# Editing a minibinder against pdtaR

The target was the putative transcriptional regulatory protein pdtaR from Planctomycetota.

Target sequence: MKRSLRIVIADDEADIRQGFRRLLCKLGCEVVGEAENGRDLIALCAAERPDLVITDVRMPEMSGIEAAKAISKNSAIPVIVVSSYERPDVEDCDFITDFLLKPICITELRAAISKAYDGAF

Starting binder sequence: HDDELSEEERERRRRRYEKLYNKVYLYLLEAYDRADFDFEDEEDRRRLERKEELFKEFVRALQRMDDEEEMEELAEEFLEALSQ

All structures and effects described here were predicted by computation, and none was confirmed by experiment.

## V24I

Computed binding went down sharply with V24I. V24, in the binder's first helix, had no stable contact with the target, and the mutant could not be placed on pdtaR with confidence. Isoleucine adds just one methylene, so crowding within the binder is a possible cause, but there were no contacts to support that reading. The starting design remained the current lead.

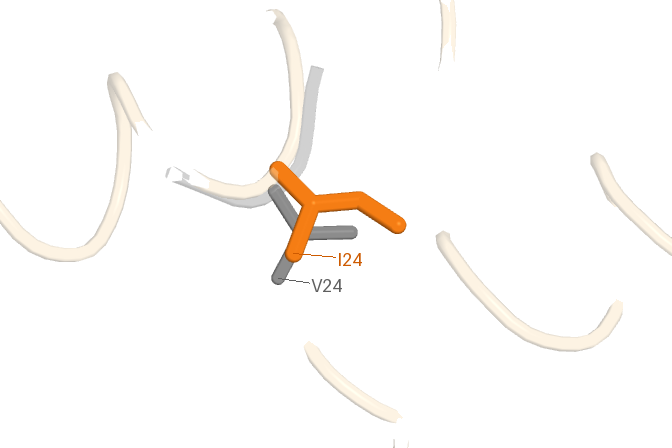
V24I, with the old side chain gray and the new one orange; target residues, blue in the close-ups, are too distant to appear here. Throughout, dashed lines are the polar contacts of just the one model drawn; only those that persist from model to model count as bonds in the text.

## L62A

The predicted effect of L62A was strongly negative. Neither side chain at this second-helix position engaged the target, yet the binder shifted, and its E11 and E18 lost their salt bridges to target R58. The leucine may have supported the packing of the binder's own helices, which a small alanine would do poorly.

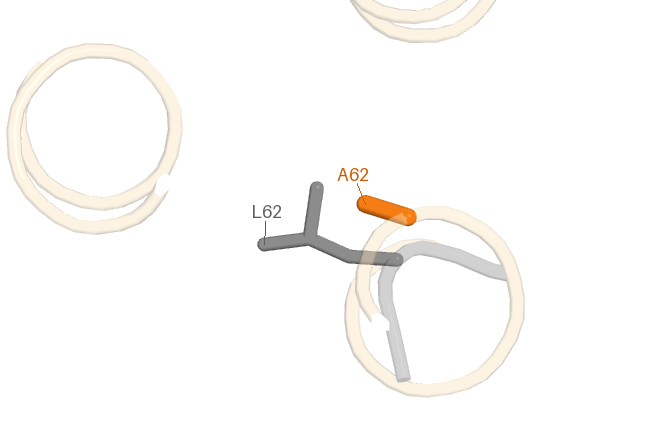
L62A, with no target residue near enough to draw.

## R13I/R14W/E18D

R13I/R14W/E18D left computed binding about level. Binder W14 still lay against target R58 and Y85, giving up the arginine's salt bridge to target E86 but also removing a positive charge near R58. The shorter D18 only grazed R58, I13 made no stable contact, and binder Y17 came off Y85. Relieved repulsion may have offset the lost attractions. The edits were not kept.

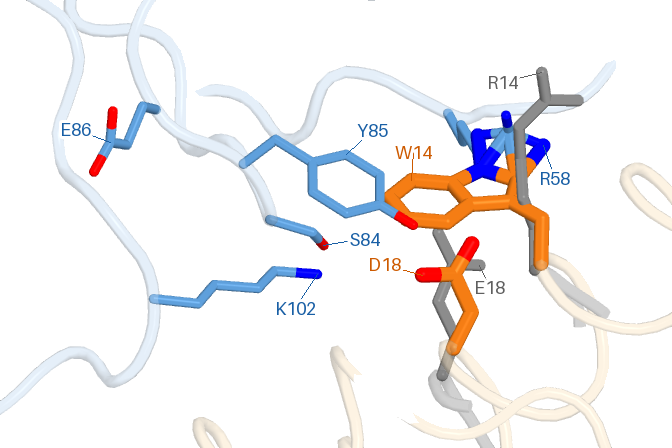
R14W and E18D with target R58, S84, Y85, E86 and K102.

## R45L

R45L sent computed binding far down. R45, in the second helix, had no regular partner on the target, and the leucine merely brushed target T107. Elsewhere, binder F39 and L48 gained contacts with target I106 and T107, while the salt bridges to target R58 and the contact of binder L26 with target I16 disappeared. The cost therefore seemed indirect.

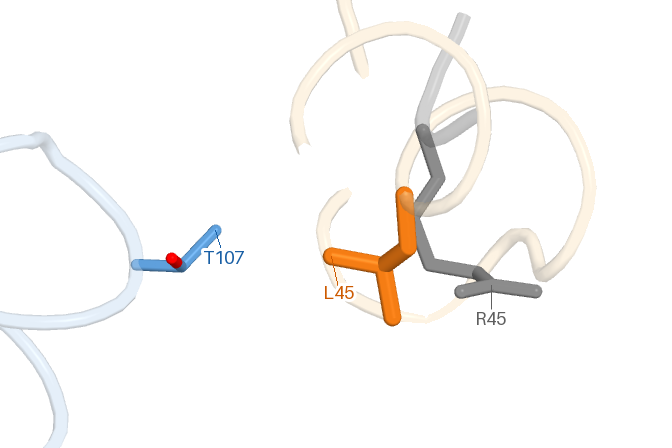
R45L near target T107, with the old binder superimposed on the new pose.

## E18Y

With E18Y, the predicted effect was negative. The binder's glutamate had paired with target R58, whereas the tyrosine rested on target I16. The pose moved, binder Y21 left target K102 for I16, and binder E11 also let go of R58. The new hydrophobic contacts apparently did not repay what the rearrangement cost.

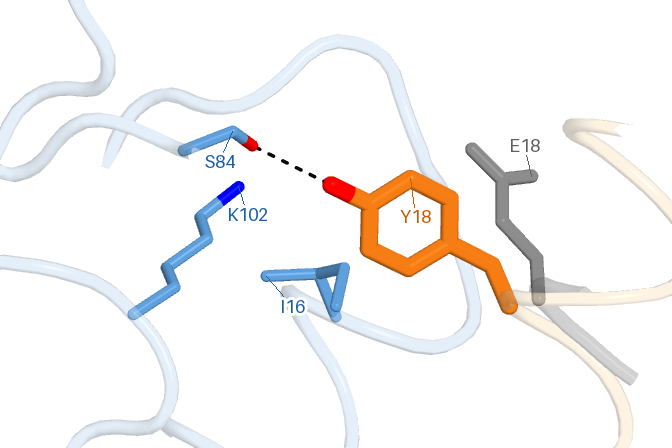
E18Y with target I16, S84 and K102, the old binder overlaid on the new pose.

## E18M/R34Q/Q63F

Computed binding fell steeply for E18M/R34Q/Q63F. In the current lead, binder E18 paired with target R58, R34 skimmed target K26, and Q63 had no lasting target contact. The mutant gave no reliable pose, so there were no new contacts to compare, and the loss could not be assigned to any one edit.

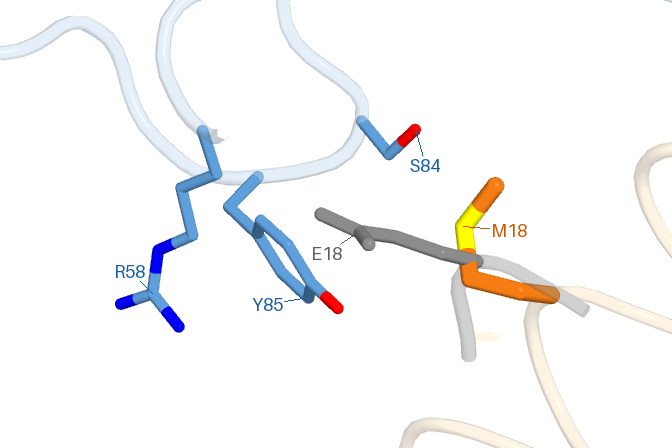
E18M with target R58, S84 and Y85.

## D33Q/E52A/V59Y

D33Q/E52A/V59Y had a large negative predicted effect. Binder Q33 kept the backbone hydrogen bond to target K26 but, being neutral, lost the salt bridge to target R22. A52 still touched target C105, though a methyl group could not replace the glutamate's hydrogen bond to the backbone of target I106. Y59 sat on target P103, as the valine had. The lost polar contacts and the added bulk were both plausible causes.

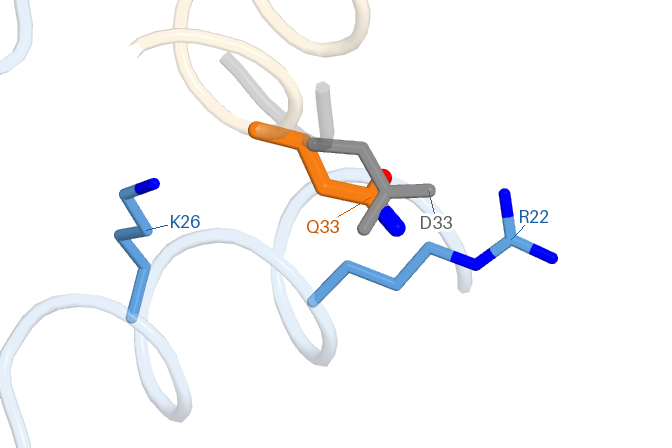
D33Q beside target R22 and K26.

## E11L/R14M/E18Q

For E11L/R14M/E18Q, computed binding dropped a long way. The binder's E11 and E18 had formed salt bridges with target R58, and its R14 with target E86. Of the neutral replacements, only Q18 reached the target, lightly, at E13. The pose shifted and binder Y17, Y21 and N22 lost contacts too, suggesting that the charged cluster had helped hold the starting orientation.

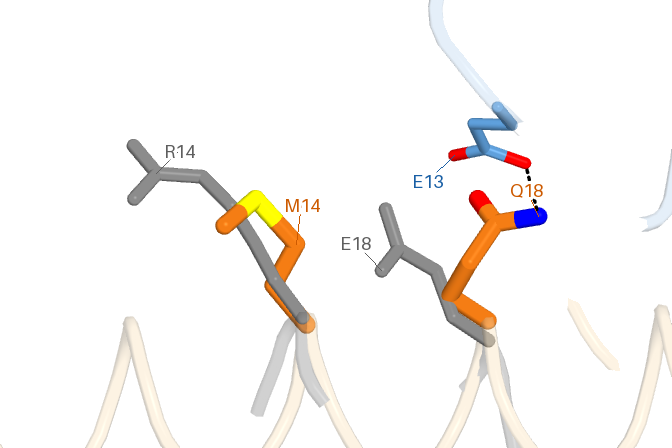
E18Q and R14M with target E13, the old binder superimposed on the new pose.

## R15M

The predicted effect of R15M was essentially neutral. Binder R15 had stood close to the like-charged target R58, and methionine removed that pairing without making a contact of its own. The repulsion had probably been weak, as it often is between flexible, solvated side chains. The current lead stayed unchanged.

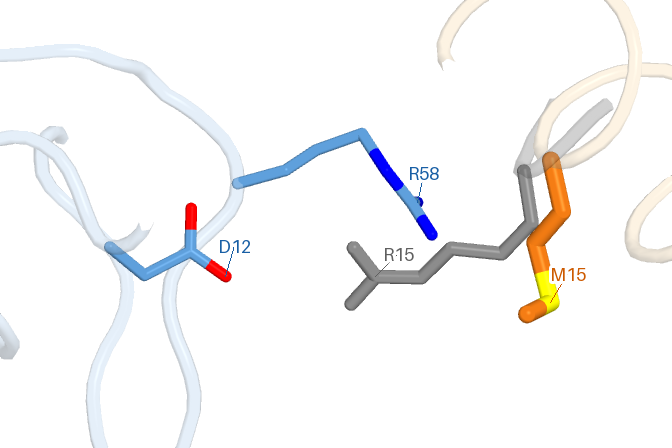
R15M with target D12 and R58.

## L28I

L28I brought computed binding down heavily. Neither isomer contacted the target consistently, but binder L26 and L29 slipped off target I16, and E18 lost target R58. New contacts from binder L29 to target L23, and from F39 to target L27 and I106, did not compensate. Isoleucine branches next to the backbone, which may have altered how the first helix sat.

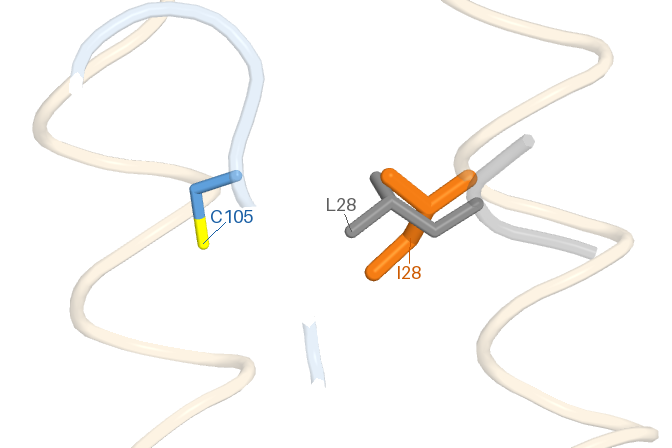
L28I near target C105.

## R15H/E18M/L26I/L29Y

The R15H/E18M/L26I/L29Y mutant showed a strongly negative predicted effect. Binder L26 had covered target D15 and I16, and L29 had covered I16 and G19. In the shifted pose, H15, M18 and I26 had no stable target contacts, and Y29 only grazed target L23 and K26. Much of the first helix had thus disengaged, although no single edit could be blamed.

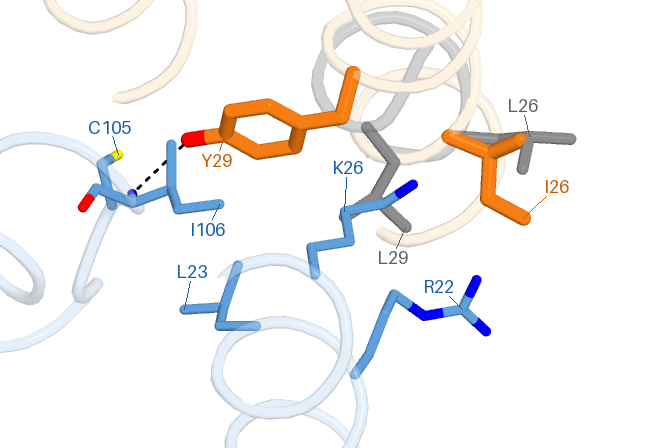
L29Y and L26I with target R22, L23, K26, C105 and I106, the old binder overlaid on the new pose.

## L28M/D33G/E52N/V59P

Computed binding went far down with L28M/D33G/E52N/V59P. No trustworthy pose emerged. The edits removed the binder carboxylates that had met target R22 and the backbone of I106, along with the valine that lay on target P103. Glycine and proline also tend to destabilize helices, so the fold itself may have suffered.

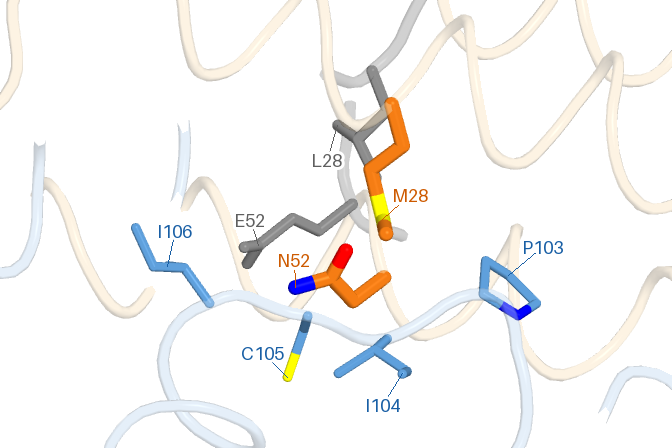
E52N and L28M with target P103, I104, C105 and I106.

## E18V/Y21L/E49Q/E52D

Computed binding went up with E18V/Y21L/E49Q/E52D, and this mutant became the current lead. Binder E52 had hydrogen-bonded to the backbone of target I106. The shorter D52 stayed against target C105 and bonded to both the backbone and side chain of T107, which Q49 also lightly touched. Aspartate suits such a spot at the start of a helix, where backbone amides are free to donate hydrogen bonds.

The pose shifted as well. Binder L21 lay on target P103, whereas the tyrosine had met K102, and binder L29 and F39 settled onto target L23, L27 and I106. V18 made no stable contact, and the salt bridges to target R58 were gone, so they were dispensable in this arrangement. The gain belonged to the edits as a group.

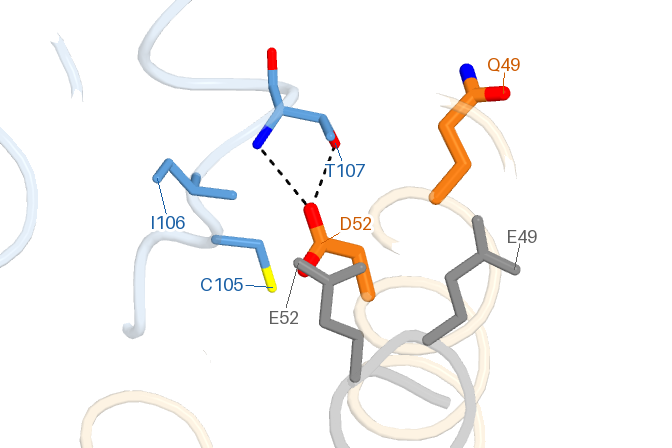
E52D and E49Q with target C105, I106 and T107.

## A31V/E57A/E70D

A31V/E57A/E70D had a positive predicted effect and was carried forward into the current lead. These positions, one in each binder helix, had no persistent target contact before or after. Changes in internal packing or surface charge might have helped, but the contacts did not explain the gain.

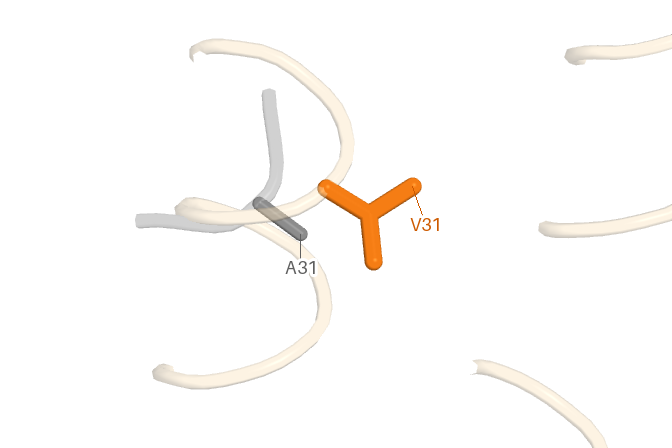
A31V, with no target residue within drawing distance.

## L29D

L29D drove computed binding sharply down. In the current lead, binder L29 nestled against target R22 and L23, and with aspartate the complex could no longer be modelled confidently. Despite the nearby arginine, this spot appeared to need a hydrophobic side chain, since a carboxylate pressed against leucine would shed water for little return.

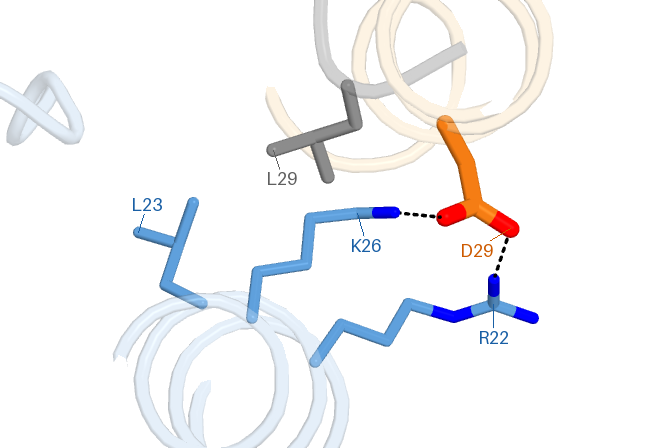
L29D with target R22, L23 and K26.

## V59Y

On its own, V59Y had a strongly negative predicted effect. Binder V59 no longer contacted the target steadily in the current lead, and the tyrosine reached target P103. That added contact did not explain the drop, though the large ring may have been hard to accommodate. Both earlier mutants that replaced this valine had also fared badly, and it was retained.

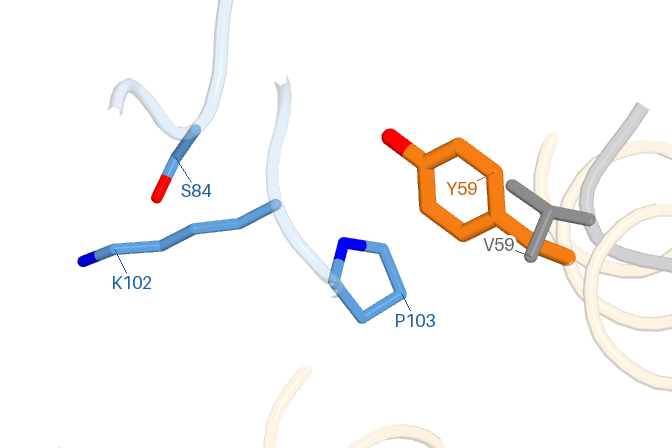
V59Y with target S84, K102 and P103.

## L26E

With L26E, computed binding rose, and the edit joined the current lead. Binder L26 had only brushed target R22, whereas the glutamate formed a salt bridge with it. Binder E30 lost its own bridge to R22, so the arginine in effect changed partners. Position 26 perhaps offered better geometry, and replacing a little-used leucine may also have helped.

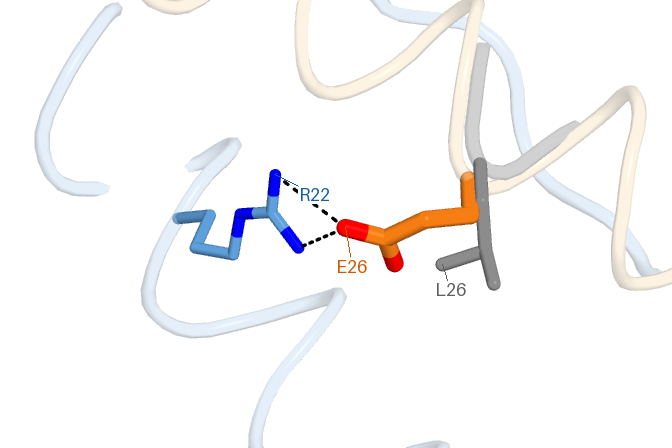
L26E beside target R22.

## What the predictions favor

The best design was the L26E mutant, which also carried E18V/Y21L/E49Q/E52D and A31V/E57A/E70D. Its computed binding was far above that of the starting design.

Final binder sequence: HDDELSEEERERRRRRYVKLLNKVYEYLLEVYDRADFDFEDEEDRRRLQRKDELFKAFVRALQRMDDEEDMEELAEEFLEALSQ

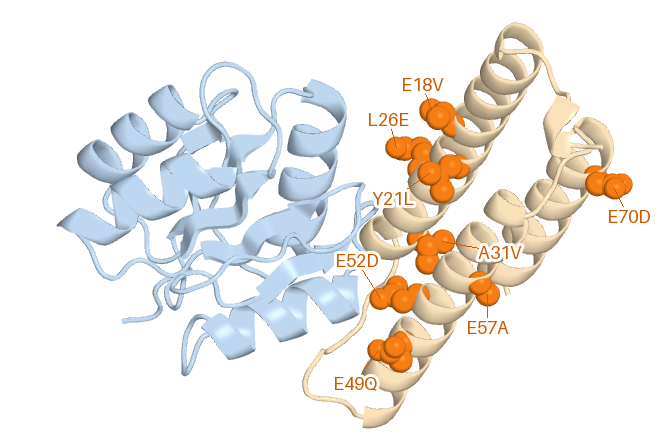
The final complex, with the target pale blue, the binder pale orange and the side chains that differ from the start as orange spheres.

The predictions favored a hydrophobic face covering target L23, L27 and the stretch from P103 to I106. Binder L21, L29 and L48 supplied aliphatic contacts, while Y25, Y32, F39 and F55 supplied rings. The two tyrosines also hydrogen-bonded to the target backbone, at I104 and I106 respectively.

Around that face, the models favored polar groups with specific partners. Acidic binder E26 and D33 met target R22, D52 and Q49 bonded to target T107, and K56 reached target E108 and the backbone of P103. The binder's backbone at Y32 and A35 held target K26. Salt bridges to target R58 were unnecessary in the final pose.

The predictions argued against aspartate at binder position 29 and tyrosine at 59 and, less certainly because those edits came in groups, against removing the acids at 33 and 52. They also favored keeping binder V24, L28, R45 and L62. None had a stable target contact in the starting design, yet a single edit at each sharply lowered computed binding.